# Editing a minibinder against a Eubacteriales ABC transporter

The binder covers a surface of strands and adjoining loops, where aromatic and aliphatic side chains lie among charged ones. The target sequence comes from a Eubacteriales ABC transporter and may represent a single domain. Every structure and outcome described here is a computational prediction, not a measurement.

Target: MLGKPRFKREDLVTFNFNIEGEIQKIDGVIYIVDAYGTFEQNEEPSYDIEAVYRGEVTLFKHVRESEVSERGM

Starting binder: HLNEFKLRKGPIYGQDGKKGKKSLREASFDFIFFVDNDKDYEDDKKLQKLIKKYRKKLKKAPDDDDEKVSAVMLDFAKEYPELADYIYEIINQ

Structure prediction before any mutation:
Amino acid sequence: MLGKPRFKREDLVTFNFNIEGEIQKIDGVIYIVDAYGTFEQNEEPSYDIEAVYRGEVTLFKHVRESEVSERGM
Amino acid sequence: HLNEFKLRKGPIYGQDGKKGKKSLREASFDFIFFVDNDKDYEDDKKLQKLIKKYRKKLKKAPDDDDEKVSAVMLDFAKEYPELADYIYEIINQ
Repeated sequence: MLGKPRFKREDLVTFNFNIEGEIQKIDGVIYIVDAYGTFEQNEEPSYDIEAVYRGEVTLFKHVRESEVSERGM
Repeated sequence: HLNEFKLRKGPIYGQDGKKGKKSLREASFDFIFFVDNDKDYEDDKKLQKLIKKYRKKLKKAPDDDDEKVSAVMLDFAKEYPELADYIYEIINQ
């Protein structure tokens, strides 16, 4: 475990994500917590985040904890 | 609640910035993480041991070896039948 994850399933968050080469800032909801760094990296927790993007419910995979902040803070 | 776990039909974006599809291995990991994250099962010591066991076994399966991934997940279903229908749905997608 890479430290205690800051977020849990159903938390409302804002996150950064590279979409087709451009960094987007997106509001979403935590769907899955990977406290182990199973994919892409093993330095920090990662999250799968569900958000409405361009009018579609979309899943954003393996977002690093450092790219996630609380929504409404 | 596991009934909130659904196979994805909408867009999925990975860290390469492109729309993609999950491999069976990744979908199986998503299920294991979803169960691990579910408060309904946090006190089920048998299940918590099985989650650790099968997460490790999935890590050893090659990403492109759907037969091995399915075999691993079917073994999980045999050891914890309450999850079997969810597991069958994942491996038969």

The 93-residue binder meets this surface mainly through its N-terminal loop and first helix. All edits are in the binder, and each mutant is compared with the working design, the best so far.

## 1. Positions 8, 26 and 34

Changing arginine 8 to proline, glutamate 26 to glutamine and phenylalanine 34 to tryptophan leaves the ranking about level. Salt bridges to target Glu50 and Lys61 disappear, while the proline gains contact with target Tyr31. The tryptophan preserves the old ring's contacts with target Arg9 and Tyr31.

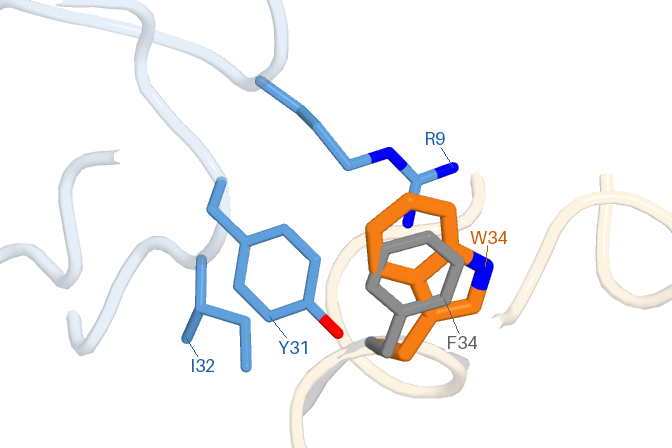
Phenylalanine 34 to tryptophan beside target Arg9, Tyr31 and Ile32, with the old side chain gray, the new one orange and target residues blue. The close-ups each come from a single predicted structure, whose polar contacts are dashed; the discussion ignores those that don't recur across predictions.

## 2. Positions 17, 33 and 55

With glycine 17 to asparagine, phenylalanine 33 to isoleucine and arginine 55 to valine, the predicted effect is neutral. Position 17 loses its backbone hydrogen bond to target Glu20. The isoleucine gives up target Ile32 and Thr38, but both it and the valine still touch target Tyr36.

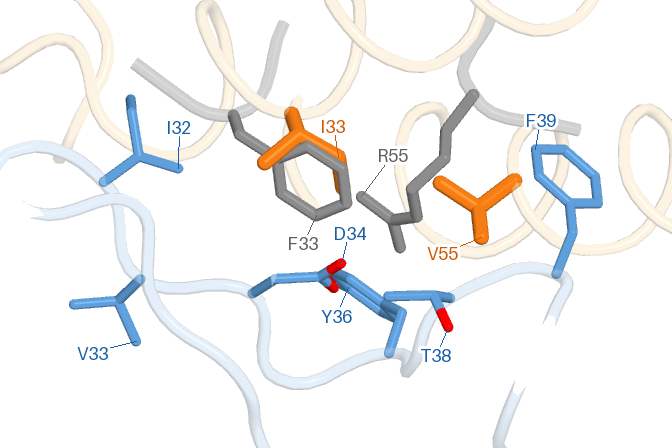
Phenylalanine 33 to isoleucine and arginine 55 to valine near target Ile32, Asp34 and Tyr36.

## 3. Positions 11, 30 and 55

The mutant carrying proline 11 to glutamate, aspartate 30 to glutamate and arginine 55 to methionine ranks worse. Position 30 keeps its salt bridge to target Lys61 but leaves target Ile32, and binder Asp38 loses its bridge to target Arg9. The methionine still meets target Tyr36. Position 11 retains its contacts, though removing proline may loosen the loop.

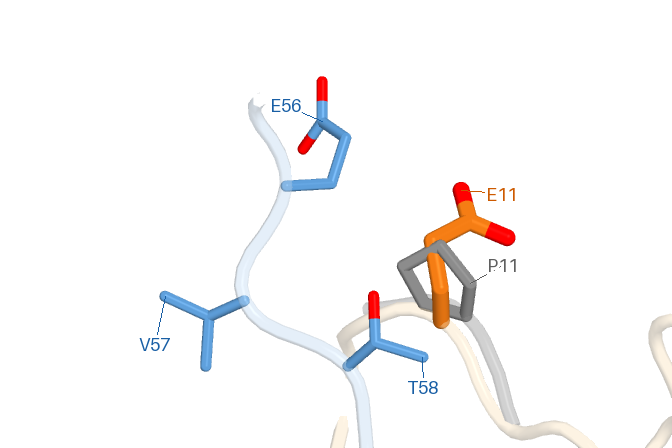
Proline 11 to glutamate beside target Glu56, Val57 and Thr58.

## 4. Positions 4 and 36

Glutamate 4 to serine with aspartate 36 to glutamate has a negative predicted effect. The serine removes a like charge near target Glu10, and the new glutamate hydrogen-bonds to target Tyr36. These apparent gains may be outweighed by losses along the helix: binder Phe34's backbone hydrogen bond to target Arg9, and binder Asn37's packing against target Val33.

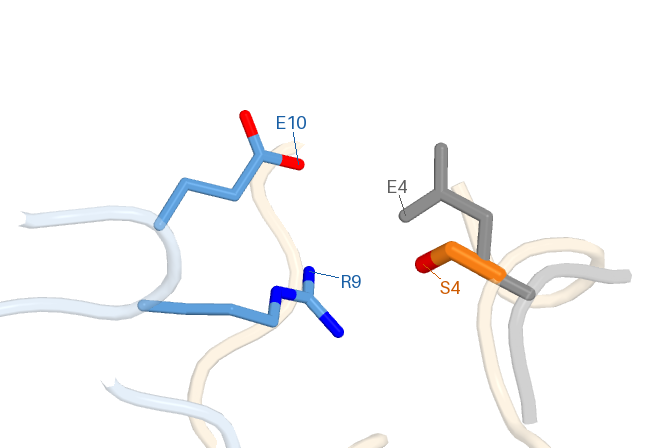
Glutamate 4 to serine near target Arg9 and Glu10.

## 5. Positions 14 and 30

Combining glycine 14 to phenylalanine with aspartate 30 to tyrosine ranks far worse, and the binder cannot be placed reliably. The aspartate's salt bridge to target Lys61 is no longer possible, and either new ring could crowd that region.

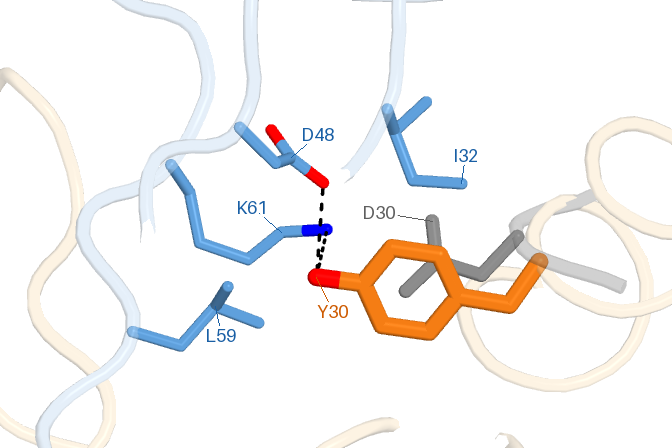
Aspartate 30 to tyrosine among target Ile32, Asp48, Leu59 and Lys61.

## 6. Positions 8, 26 and 34

For arginine 8 to glutamine, glutamate 26 to leucine and phenylalanine 34 to threonine, the predicted effect is strongly negative. No dependable complex emerges. Mutant 1 tolerates losing the same salt bridges, so suspicion falls on removing the ring that lies against target Arg9 and Tyr31.

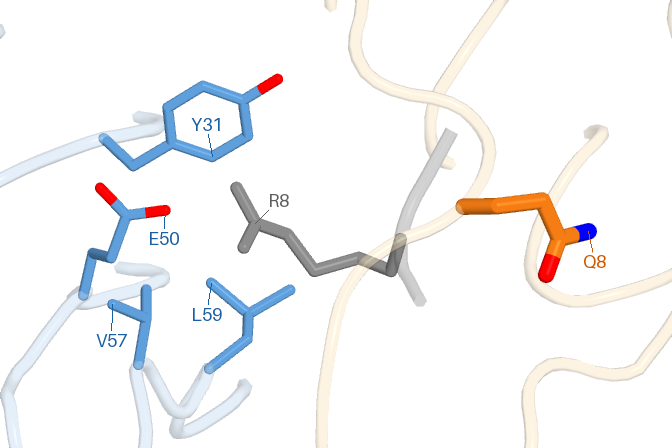
Arginine 8 to glutamine near target Tyr31, Glu50 and Leu59.

## 7. Positions 19 and 33

Lysine 19 to proline and phenylalanine 33 to asparagine make little difference to the ranking. Position 19 has no lasting target contact either way. The asparagine only grazes the patch around target Ile32 and Asp34, while binder Phe34 picks up target Ile32, perhaps compensating.

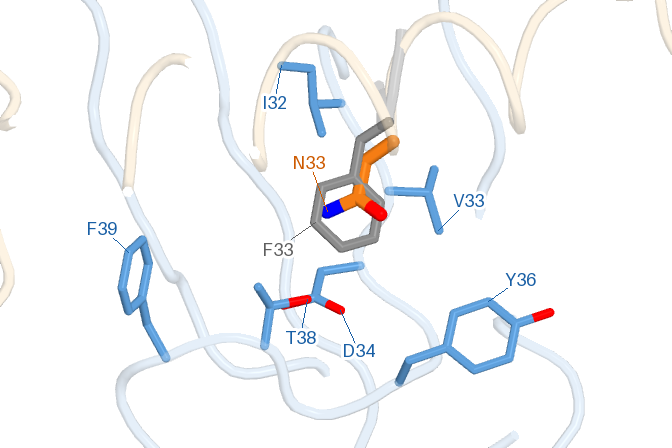
Phenylalanine 33 to asparagine near target Ile32, Asp34, Tyr36 and Thr38.

## 8. Positions 13 and 29

The pairing of tyrosine 13 to aspartate and phenylalanine 29 to arginine ranks far worse, with an uncertain binding mode. The tyrosine normally rests against target Phe17, Ile19, Thr58 and Phe60, and the phenylalanine against target Thr38 and Phe39. Charged groups probably suit these largely nonpolar patches poorly.

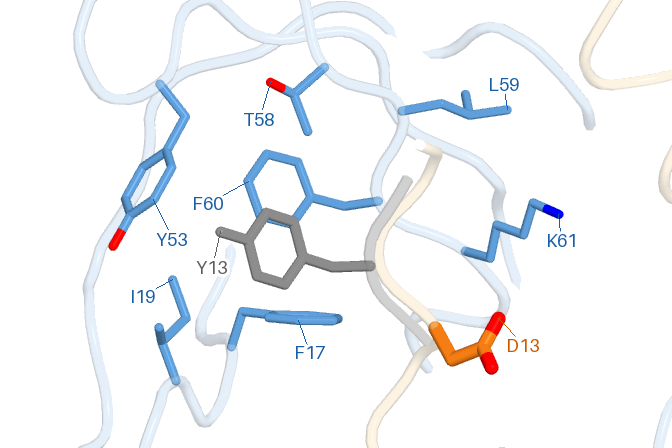
Tyrosine 13 to aspartate among target Phe17, Ile19, Thr58 and Phe60.

## 9. Positions 13, 30 and 34

Together, tyrosine 13 to glutamate, aspartate 30 to lysine and phenylalanine 34 to tyrosine have a strongly negative predicted effect. The model finds no trustworthy arrangement. Plausible causes include an acid facing target Phe17 and Phe60, and a positive charge replacing the partner of target Lys61.

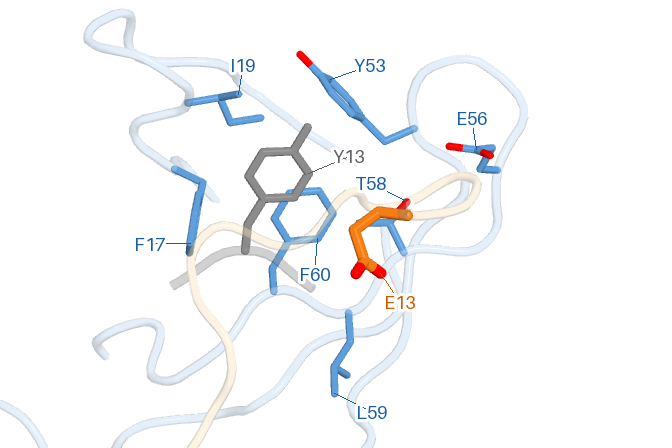
Tyrosine 13 to glutamate, overlaid on the earlier design's pose, near target Phe17, Ile19 and Phe60.

## 10. Positions 15 and 34

With glutamine 15 to tyrosine and phenylalanine 34 to glutamine, the mutant ranks far worse and its placement is unresolved. The original glutamine touches target Glu40 and His62, where a ring may fit awkwardly. Position 34 again loses its aromatic face for target Arg9 and Tyr31.

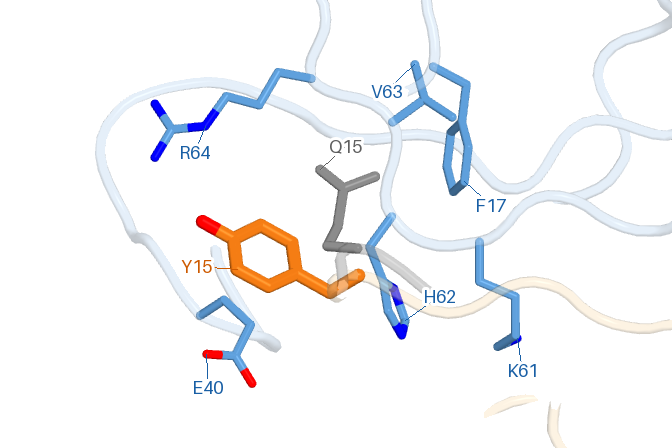
Glutamine 15 to tyrosine near target Glu40, Lys61 and His62.

## 11. Positions 4 and 79

The predicted effect of glutamate 4 to glycine and glutamate 79 to aspartate is positive, and this mutant becomes the working design. The glycine removes the like charge near target Glu10, while position 79 has no stable target contact. Less repulsion may help, but mutant 4 also removes that charge and ranks worse, so the contacts offer an incomplete explanation.

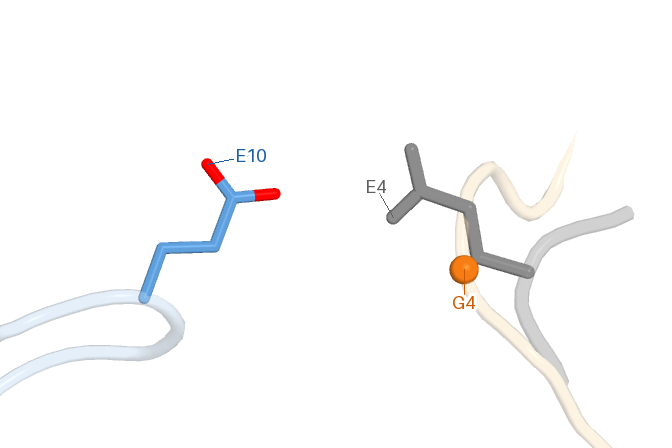
Glutamate 4 to glycine near target Glu10.

## 12. Positions 15 and 37

Glutamine 15 to lysine plus asparagine 37 to glutamine ranks far worse. The lysine forms a salt bridge with target Glu40 but gives up target His62 and the hydrogen bond to target Lys61's backbone. Position 37 still holds target Val33, while binder Arg55 leaves target Tyr36. These shifts do not readily explain so large a drop.

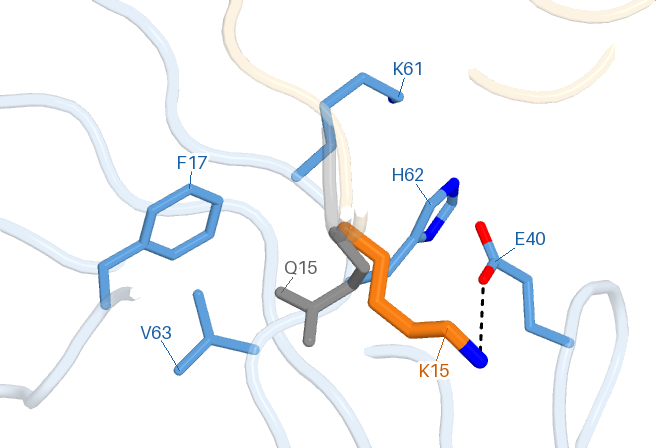
Glutamine 15 to lysine near target Glu40, Lys61 and His62.

## 13. Positions 6, 34 and 37

Changing lysine 6 to histidine, phenylalanine 34 to tyrosine and asparagine 37 to glycine has a negative predicted effect. The histidine trades a salt bridge with target Glu50 for a hydrogen bond and leans on target Tyr31. The tyrosine adds a hydrogen bond to target Arg9. The glycine, however, abandons target Val33 and may destabilize the helix.

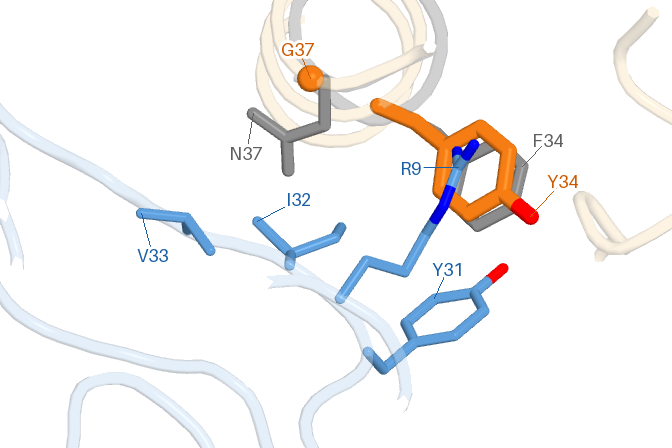
Phenylalanine 34 to tyrosine and asparagine 37 to glycine near target Arg9, Tyr31 and Val33.

## 14. Positions 5 and 34

The mutant with phenylalanine 5 to methionine and phenylalanine 34 to leucine ranks worse. The leucine touches target Tyr31 and Ile32 but loses target Arg9, and position 5 drifts from its slight contact with target Tyr31. Salt bridges from binder Lys6 and Asp38 also vanish, suggesting that this end of the interface loosens.

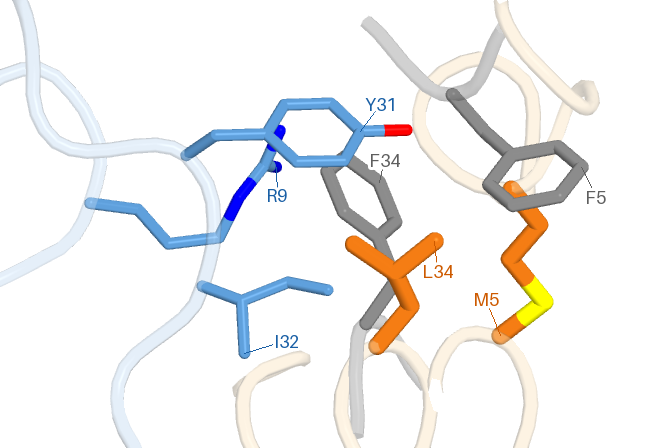
Phenylalanine 34 to leucine and phenylalanine 5 to methionine near target Arg9, Tyr31 and Ile32.

## 15. Positions 13 and 15

For tyrosine 13 to lysine with glutamine 15 to asparagine, the predicted effect is negative. The lysine keeps the backbone hydrogen bonds to target Leu59 and Lys61, and its hydrocarbon stem may partly replace the ring, but contact with target Ile19 is lost. The asparagine merely brushes target Glu40, and binder Gly17 loses its backbone bond to target Glu20.

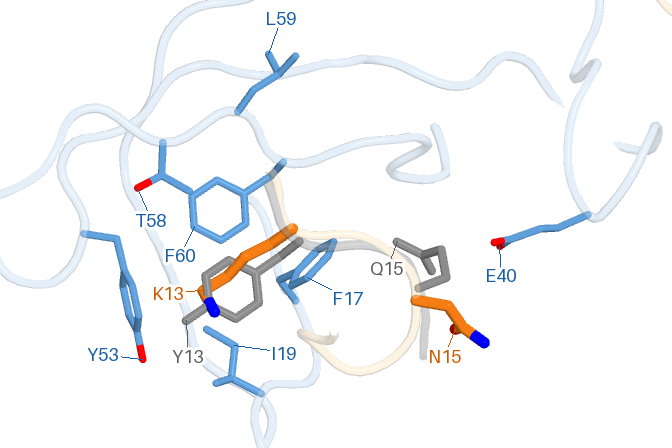
Tyrosine 13 to lysine and glutamine 15 to asparagine near target Phe17, Ile19, Glu40 and Phe60.

## 16. Positions 3 and 15

Asparagine 3 to serine with glutamine 15 to tyrosine ranks worse. Position 3 remains marginal to target Arg9. The tyrosine retains target Glu40 and His62 but swaps the hydrogen bond to target Lys61's backbone for one to target Arg64. Its bulk may be unwelcome here.

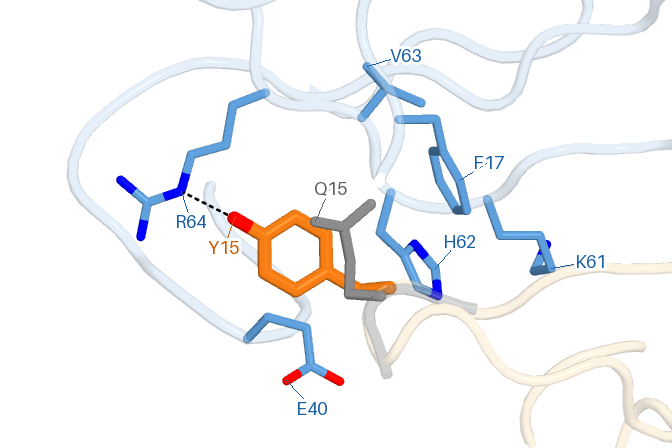
Glutamine 15 to tyrosine near target Glu40, His62 and Arg64.

## 17. Positions 6, 15 and 22

With lysine 6 to histidine, glutamine 15 to alanine and lysine 22 to glutamine, the mutant ranks better and becomes the working design. As in mutant 13, the histidine lies against target Tyr31 and hydrogen-bonds to target Glu50. The alanine keeps only target Glu40, so the old hydrogen bond to target Lys61 appears dispensable. Neutralizing position 22 may ease its approach to that lysine. No edit can be credited individually.

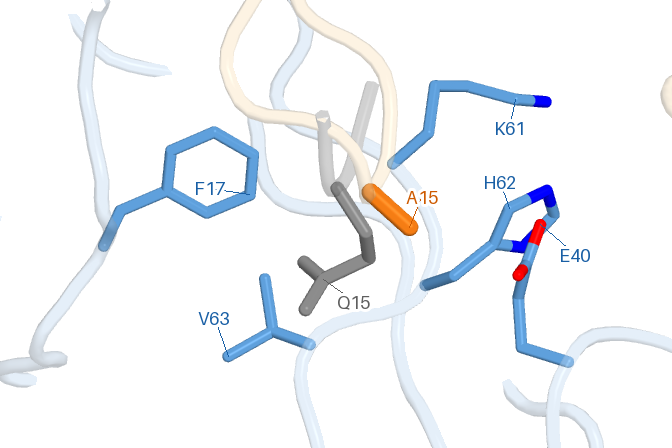
Glutamine 15 to alanine near target Glu40, Lys61 and His62.

## 18. Positions 33, 34 and 39

The predicted effect of phenylalanine 33 to asparagine, phenylalanine 34 to tyrosine and lysine 39 to glutamate is negative. The asparagine keeps only target Ile32, and binder Phe29 loses target Phe39, thinning the helix's packing. The tyrosine still hydrogen-bonds to target Arg9, though no longer through its backbone. Position 39 makes no persistent target contact.

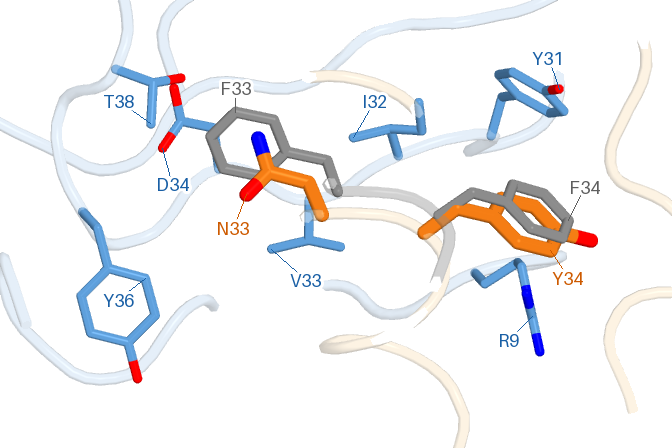
Phenylalanine 33 to asparagine and phenylalanine 34 to tyrosine near target Arg9, Tyr31, Ile32 and Thr38.

## The final design and what the target favors

Mutant 17 is the best overall, ranking far better than the start, with a confidently predicted interface. It carries Gly4 and Asp79 from mutant 11, plus His6, Ala15 and Gln22.

Final binder: HLNGFHLRKGPIYGADGKKGKQSLREASFDFIFFVDNDKDYEDDKKLQKLIKKYRKKLKKAPDDDDEKVSAVMLDFAKDYPELADYIYEIINQ

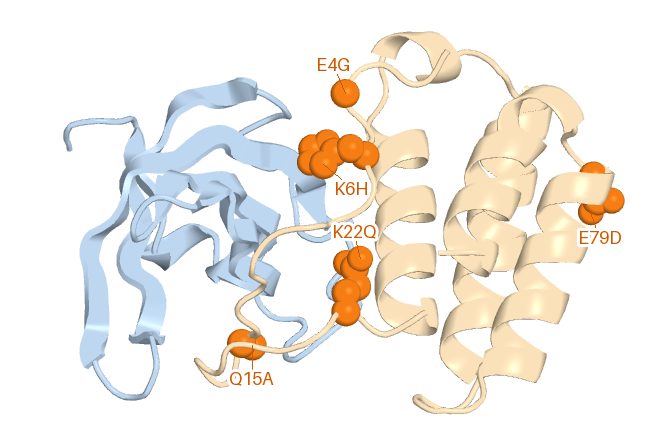
The final complex, with the target pale blue, the binder pale orange and side chains that differ from the start as orange spheres.

Although every mutant combines edits, the predictions favor a consistent pattern. The binder's loop pairs through the backbone of Pro11 and Tyr13 with target Leu59 and Lys61, setting an aromatic ring against target Phe17, Ile19 and Phe60. Histidine at position 6 suits target Tyr31 and Glu50, alanine suffices at 15, and glycine at 4 avoids a like charge near target Glu10.

Along the binder's helix, the predictions favor Phe29 against target Thr38 and Phe39, Asp30 paired with target Lys61, and Asn37 against target Val33. Position 34 appears to need phenylalanine or tryptophan for target Arg9 and Tyr31, whereas positions 8, 26 and 33 tolerate some change. The features to avoid, each seen only in lower-ranked mutants, are a charge at 13, tyrosine or lysine at 15, replacement of Asp30, and tyrosine or a nonaromatic residue at 34.